The starting design is a 122-residue nanobody that sits against a bacterial cytotoxin, using its framework face as well as its CDR loops. None of the binders described here has been made or assayed, so the structures and binding effects are all predictions.

Target sequence: MRMARTKLFKKDYKELPKTVQGKFKKKIVLFIGDIKHPSLRVKKMKGNTGVWEASVDMFYRFTFEIHPDHYILRRIGPHDRVLRNP

Starting nanobody: QVQLQESGGGLVQAGGSLRLSCAASGNTSSIERTGWYRQAPGKERELVAGITRSDSTIYADSVKGRFTISRDNAKNTVYLQMNSLKPEDTAVYYCAVEARRPGSSHDLKDYWGQGTQVTVSS

Predicted complex (target, then binder):
């Protein structure tokens, strides 16, 4: 399964603390290998938009779309900001 | 492996203040992050404030400037000072921690308190 990143995701990522960037790098390896892993806390977002969320940690989330042959990473950042602007 | 006990909830008039406490016991050295969440009836649970082992803090936009999270390491207790309370702050407030699992550097487990009710009347 391949991965694409939106322009907004790339901007969001650069604004993260470096420690959170490091956590995401580890988490994305887990995500590619097993999207159902409990620590990812993957769930579909309300509104039936085809957008999903997953955890970097307790405070940081990222959002994504699922397509037949790839994921699109949409946003990453603090919990309430990501959920407000998926 | 970690037990949490919340206290400090109650009924308060709008504009008032409350301080919530989250006392941790058990394997507290494994705690990496502590967060306060809240859940109002019919709504999903939301993160209100968080503090890391290194004292970095994060707040929901709806509470910035009114709520303050802090930690007393001697008591293994995390506090949420809630000022200028509004009726929309009414919810059950939960303390939660993210702690490292033994034997895995990337596996973390959440531990939750039982919750404490905060009711803000107008």
């Amino acid at each position: 399964m391949r991965m694409a990143r939106t322009k907004l995701f790339k901007k969001d990522y650069k604004e993260l603390p470096k420690t959170v960037q490091g956590k995401f790098k580890k988490k994305i390896v887990l995500f590619i290998g097993d999207i159902k892993h409990p620590s990812l806390r993957v769930k579909k977002m309300k509104g039936n938009t085809g957008v999903w969320e997953a955890s970097v940690d307790m405070f940081y989330r990222f959002t994504f779309e699922i397509h037949p042959d790839h994921y699109i990473l949409r946003r990453i950042g603090p919990h309430d900001r990501v959920l407000r602007n998926p | 492996q970690v037990q949490l006990q919340e206290s400090g909830g109650g009924l308060v008039q709008a504009g008032g203040s409350l301080r919530l406490s989250c006392a941790a016991s058990g394997n507290t050295s494994s705690i990496e992050r502590t967060g306060w969440y809240r859940q109002a009836p019919g709504k999903e649970r939301e993160l209100v404030a968080g503090i890391t082992r290194s004292d970095s803090t994060i707040y929901a936009d709806s509470v910035k400037g009114r709520f303050t999270i802090s930690r007393d390491n001697a008591k293994n207790t995390v506090y949420l000072q809630m000022n200028s309370l509004k009726p929309e702050d009414t919810a059950v407030y939960y303390c939660a921690v993210e702690a490292r699992r033994p034997g895995s550097s990337h596996d973390l487990k959440d531990y939750w308190g039982q919750g404490t009710q905060v009711t803000v009347s107008s």

Numbering runs sequentially along each chain, not by an antibody scheme, and mutations are always in the binder. The target's M58 and F59 form a hydrophobic patch, surrounded by binder residues R33, Y37, L47, T52 and I58. Beside it, CDR3 residues E98 and D110 form salt bridges with target R41. Framework E44 pairs with target K43 and K46, and framework D61 with target R84.

The first candidate is T34G/I58L/D110H. Binder T34 only grazes the hydrophobic patch, I58 rests on target F59, Y60 and P78, and D110 pairs with target R41. The candidate ranks far worse than the start, which is kept. No reliable bound pose emerges. Losing the carboxylate beside R41 is a plausible cause, though the mutations cannot be separated.

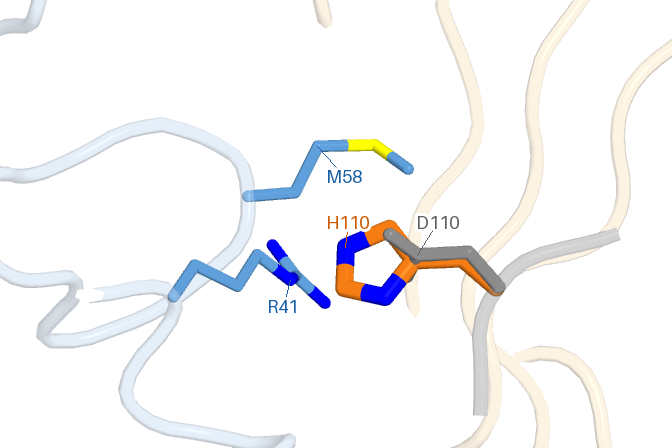
D110H is laid onto the earlier pose near target R41 and M58, with the old side chain gray, the new one orange and target residues blue. Dashes in these pictures mark polar contacts in a single prediction; only those that persist from model to model count as bonds in the text.

Y59F/D107H changes the rim, where binder Y59 brushes target D80 and binder D107 brushes target H37. Predicted affinity is essentially unchanged, and the start remains the best design so far. Neither new side chain keeps a lasting contact, which suggests that the old ones contribute little.

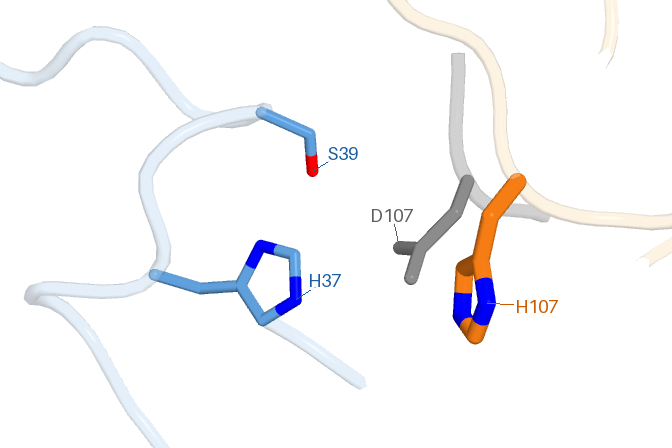
D107H is shown with target H37 and S39.

R33H/E98Y changes the centre. R33 in CDR1 lies on target D57, M58 and F59, pairing with D57 but sitting near the positive K23. Binder E98 bridges to target R41, lies against D57 and M58, and hydrogen-bonds to the M58 backbone. Predicted affinity falls sharply, and the pair is dropped. The binder has no dependable placement, perhaps because tyrosine cannot replace the glutamate's charge.

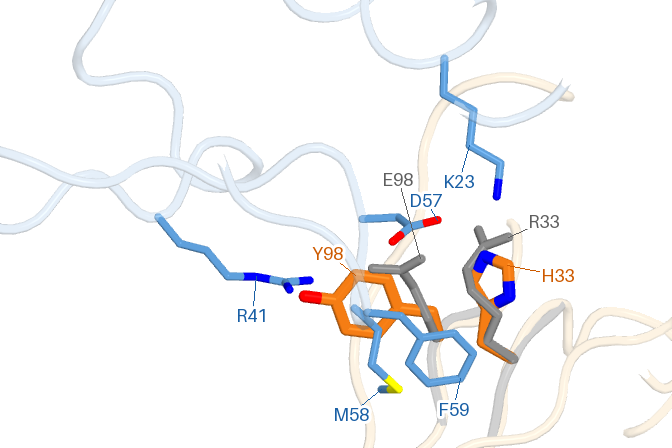
E98Y and R33H are overlaid on the earlier pose among target K23, R41, D57, M58 and F59.

R33I/I58L/A96V replaces the same arginine, the isoleucine on target F59, Y60 and P78, and a CDR3 alanine that just reaches target M58. It is predicted to stabilize the complex and becomes the best design so far. I33 keeps the packing on target D57, M58 and F59, L58 lies on target F59 and H79, and V96 lightly touches target R41 and M58. The pose shifts: binder Y37 trades its hydrogen bond to the M58 backbone for a hydrogen bond and packing with R41, and binder L47 moves from F59 to M58. Relief of the repulsion from target K23 may outweigh the lost salt bridge, but the repacking could matter as much.

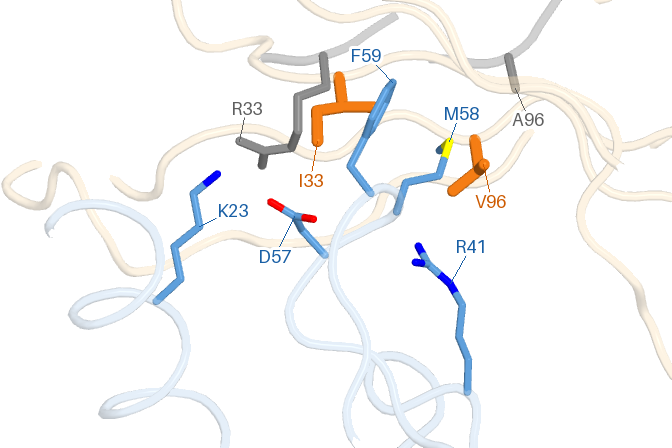
R33I and A96V are shown with target K23, R41, D57, M58 and F59.

On this new background comes L58F/E98K/D110G. L58 lies on target F59 and H79, both acids pair with target R41, and D110 also contacts target S39. The candidate ranks far worse and is discarded. It finds no convincing pose, probably because R41 would face a lysine in place of its acidic partners.

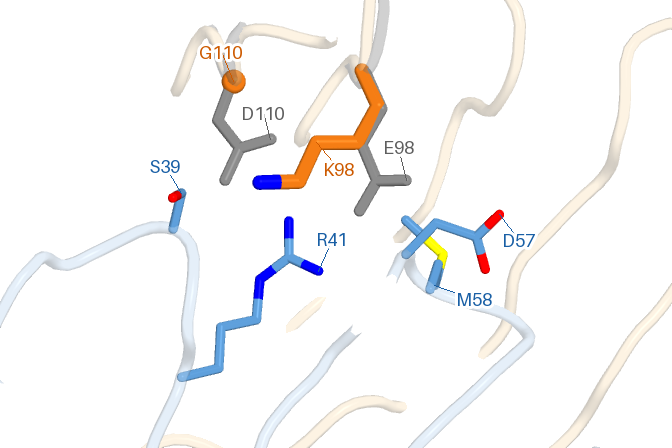
E98K and D110G are placed on the earlier pose beside target S39, R41, D57 and M58.

G50D/L108T alters a CDR2 glycine that skims target M58 and F59, and a CDR3 leucine lying against target K23. The pair is predicted to destabilize the complex severely and is not kept. With no settled pose, I can only infer that a carboxylate is costly to bury against the patch, and that threonine covers less of the lysine's aliphatic stem.

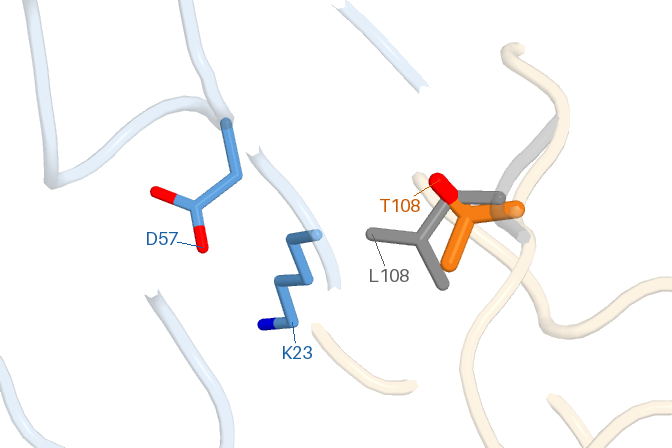
L108T is overlaid on the earlier pose with target K23 and D57.

G50L/D107R/D110N revisits that glycine, along with D107, now just touching target K26, and D110, the partner of target R41. Predicted affinity falls steeply, so the best design so far stands. No clear binding mode appears. Position 50 may lack room even for a hydrophobic side chain, and the other mutations make CDR3 more positive against a basic surface.

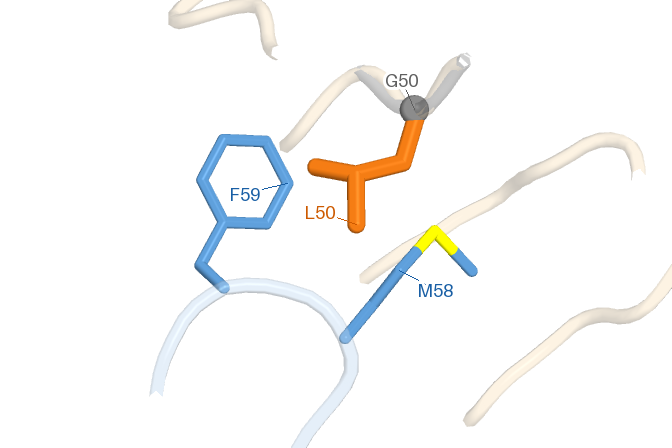
G50L is set on the earlier pose next to target M58 and F59.

In T34A/L58Y, the threonine has only marginal contact with target M58, while the leucine sits against target F59 and H79. This candidate ranks far worse and is set aside. Its pose is uncertain, but a rigid aromatic ring may not fit where the branched leucine does.

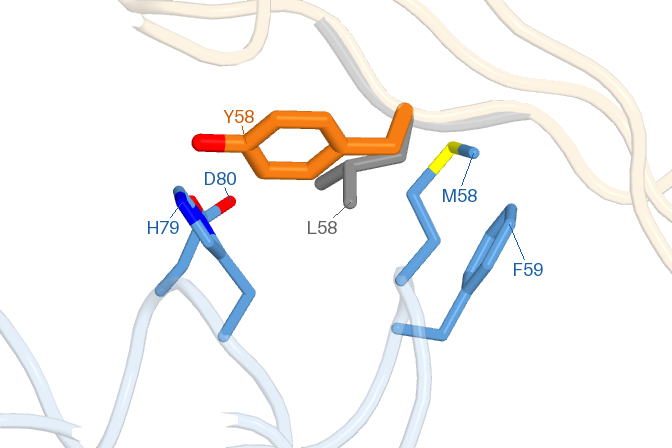
L58Y is laid onto the earlier pose among target M58, F59, H79 and D80.

G35A/L58F/V96I enlarges that leucine and both G35 and V96, which graze target M58, with V96 also near target R41. The set is predicted to destabilize the complex greatly and is dropped. There is no trustworthy pose to inspect, though crowding around the patch would be a reasonable explanation.

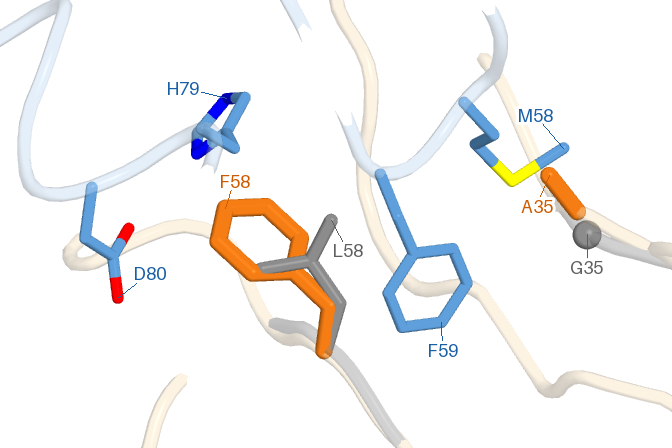
L58F and G35A appear on the earlier pose with target M58, F59, H79 and D80.

Next is I33H/S56G. I33 covers target D57, M58 and F59, and S56 in CDR2 just reaches F59. Predicted affinity rises, making this the best design so far. H33 packs against the same residues, G56 stays at the edge of F59, and binder H106 loses a hydrogen bond to the backbone of target T19. These contacts do not explain the gain. Histidine is evidently acceptable here, however, which points to E98Y as the likelier problem in R33H/E98Y.

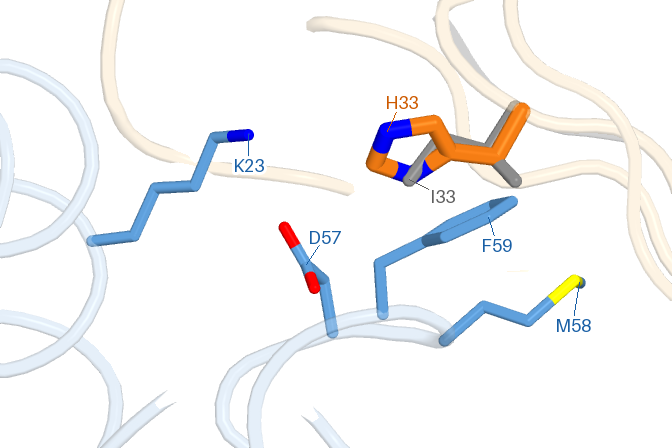
I33H is shown with target K23, D57, M58 and F59.

T34N/G50D/T57E changes binder residues in glancing contact with the patch: T34 with target M58, T57 with target F59, and G50 with both. It ranks far worse and is not carried forward. No pose is well defined. As in the earlier candidate with G50D, putting charge against a hydrophobic surface is a likely penalty.

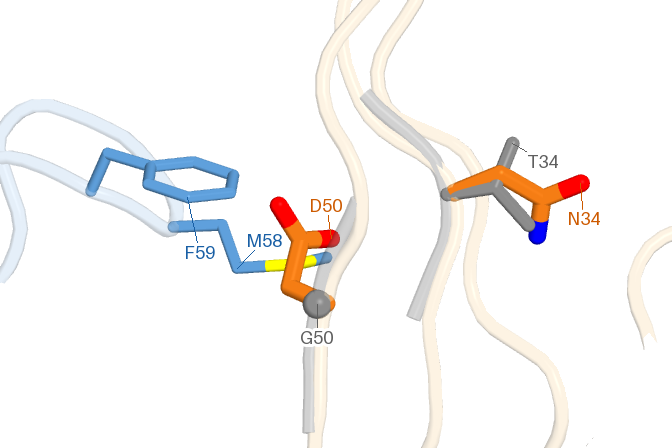
G50D and T34N are overlaid on the earlier pose beside target M58 and F59.

E32W/V96F replaces a CDR1 glutamate that pairs with target K23 and the valine that now rests on target M58. Predicted affinity falls a long way, and both mutations are dropped. The binder cannot be placed reliably. Tryptophan forfeits the salt bridge, and phenylalanine may overfill the space beside the methionine.

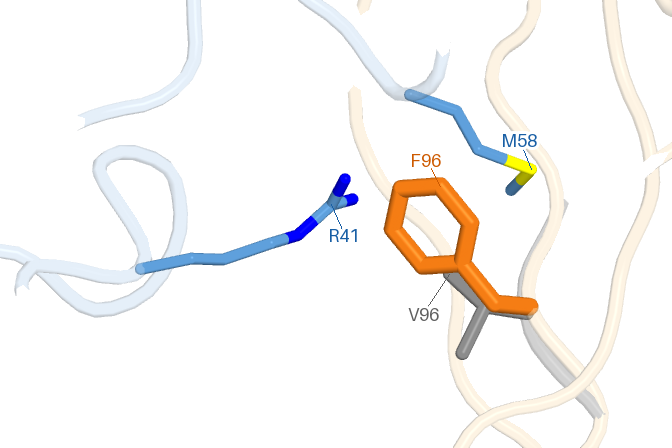
V96F is placed on the earlier pose with target R41 and M58.

E32D/E98F shortens the partner of target K23 and replaces the glutamate that holds target R41 and the M58 backbone. The pair is predicted to destabilize the complex strongly and is discarded. No credible pose remains. I suspect E98F more, since phenylalanine can make neither polar interaction, although aspartate may also fall short of K23.

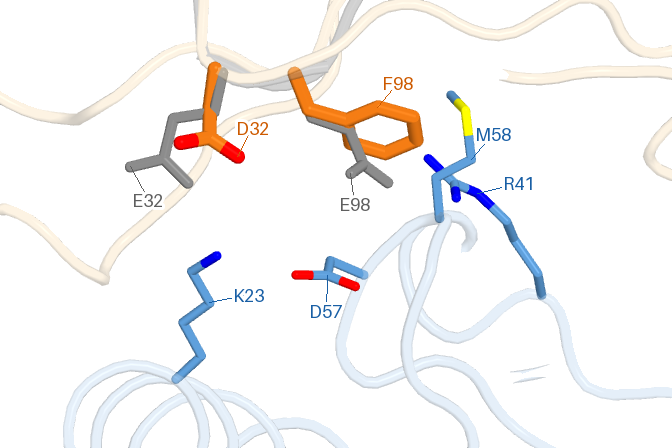
E98F and E32D are set on the earlier pose among target K23, R41, D57 and M58.

L58N/E98R/H106Q changes that same E98, the leucine on target F59 and H79, and a CDR3 histidine lying on target helix residues T19 and G22. The candidate ranks far worse and is not kept. Its placement is unresolved. Arginine would be expected to repel target R41, while asparagine gives up hydrophobic contact.

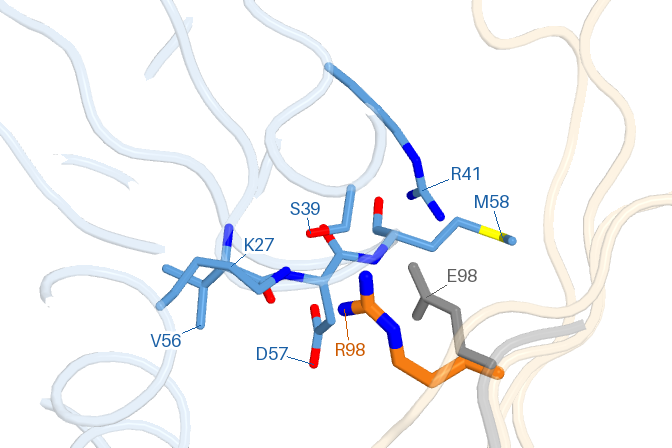
E98R is laid onto the earlier pose near target K27, S39, R41, V56, D57 and M58.

H33K/L58I/H106D exchanges the histidine on target D57, M58 and F59 and the one on target T19 and G22, and restores the original isoleucine beside target F59. Predicted affinity falls sharply, leaving the best design so far in place. No firm pose results. Lysine may revive the repulsion from target K23, but the start docks with both R33 and I58, so H106D or the combination may matter more.

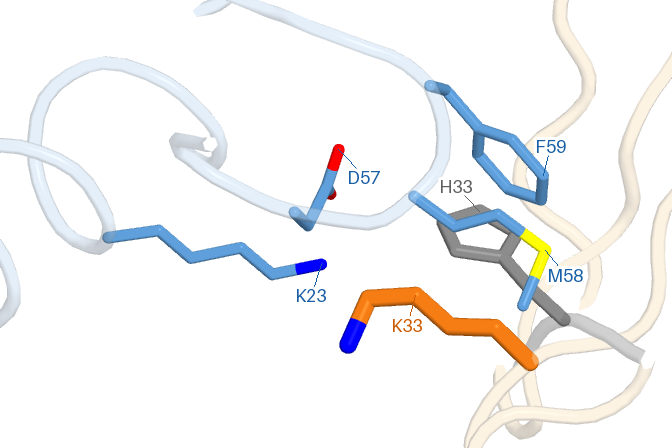
H33K is shown with target K23, D57, M58 and F59.

E32D/E98Q/L108V is a chemically conservative set. E32 and L108 both engage target K23, and E98 pairs with target R41. It ranks far worse and is dropped. The binder adopts a different pose, in which D32 has no persistent contact, Q98 hydrogen-bonds to target D57 and lies on F59, and V108 contacts target P17 and T19, with a backbone hydrogen bond to T19. Glutamine is nearly the shape of glutamate, so this suggests that the charge at binder position 98 helps set the pose, though the other mutations may contribute.

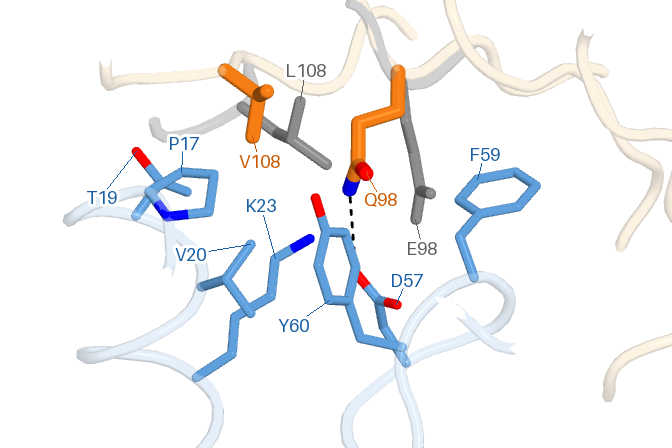
E98Q and L108V are shown with the old binder laid onto the new pose, among target P17, T19, V20, K23, D57, F59 and Y60.

E32F/G35V replaces the acid paired with target K23 and the glycine skimming target M58. It is predicted to destabilize the complex severely and is set aside. Without a dependable pose, either the lost salt bridge or added bulk near the methionine could be responsible.

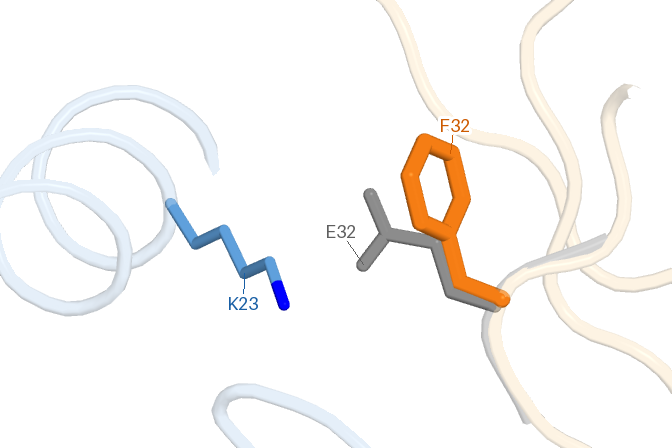
E32F is overlaid on the earlier pose beside target K23.

T52G/G56K changes CDR2, where T52 rests against target F59 and G56 scarcely reaches it. The candidate ranks better and becomes the best design so far. The positions swap roles: G52 only brushes F59, while K56 packs against it. The lysine's long aliphatic stem probably covers the ring, and removing the threonine may make room for it, but neither mutation is tested alone.

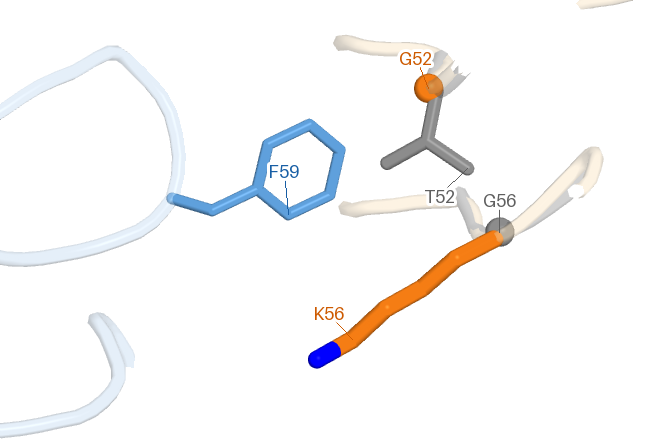
T52G and G56K are shown with target F59.

L58H/E98N replaces the leucine on target F59 and H79 and the glutamate on target R41, D57 and M58. Predicted affinity falls steeply, and the pair is dropped. No reliable pose emerges. Asparagine is shorter than glutamate and neutral, so losing the bridge to R41 is again a likely cause, with histidine perhaps a poor substitute for leucine.

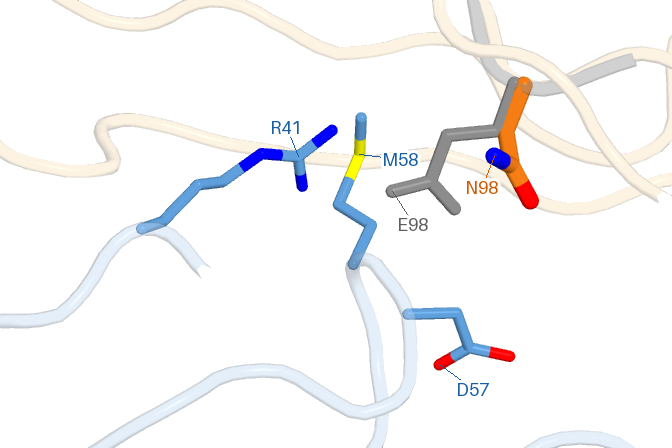
E98N is placed on the earlier pose with target R41, D57 and M58.

The best design overall is therefore the one produced by T52G/G56K, which differs from the start by R33H/T52G/S56K/I58L/A96V. It ranks far better than the start, and its interface is predicted with confidence.

Final nanobody: QVQLQESGGGLVQAGGSLRLSCAASGNTSSIEHTGWYRQAPGKERELVAGIGRSDKTLYADSVKGRFTISRDNAKNTVYLQMNSLKPEDTAVYYCVVEARRPGSSHDLKDYWGQGTQVTVSS

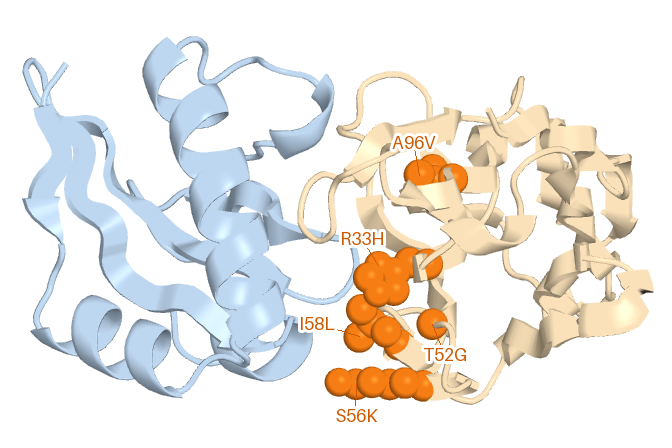
The whole final complex has the target in pale blue and the binder in pale orange, with side chains that differ from the start as orange spheres.

The predictions favor a binder that fits closely around the target's M58 and F59. In the final design that means histidine at binder position 33, leucines at 47 and 58, valine at 96, and lysine at 56 together with glycine at 52. Around this core they favor acids facing the target's basic residues: E98 and D110 on target R41, E32 on target K23, and framework D61 on target R84. Binder Y37 adds hydrogen bonds to target R41 and R61, binder K64 pairs with target D80, and H106 and L108 in CDR3 lie along the target helix at T19, G22 and K23.

Because every candidate combines mutations, what to avoid is inferred from recurring patterns. The clearest is that every candidate replacing binder E98 ranks far worse, as does every one replacing E32 or D110. The predictions also disfavor aromatic or polar residues at binder position 58, anything larger than valine at 96, and side chains on G35 or G50, where the target's hydrophobic patch appears to need the space.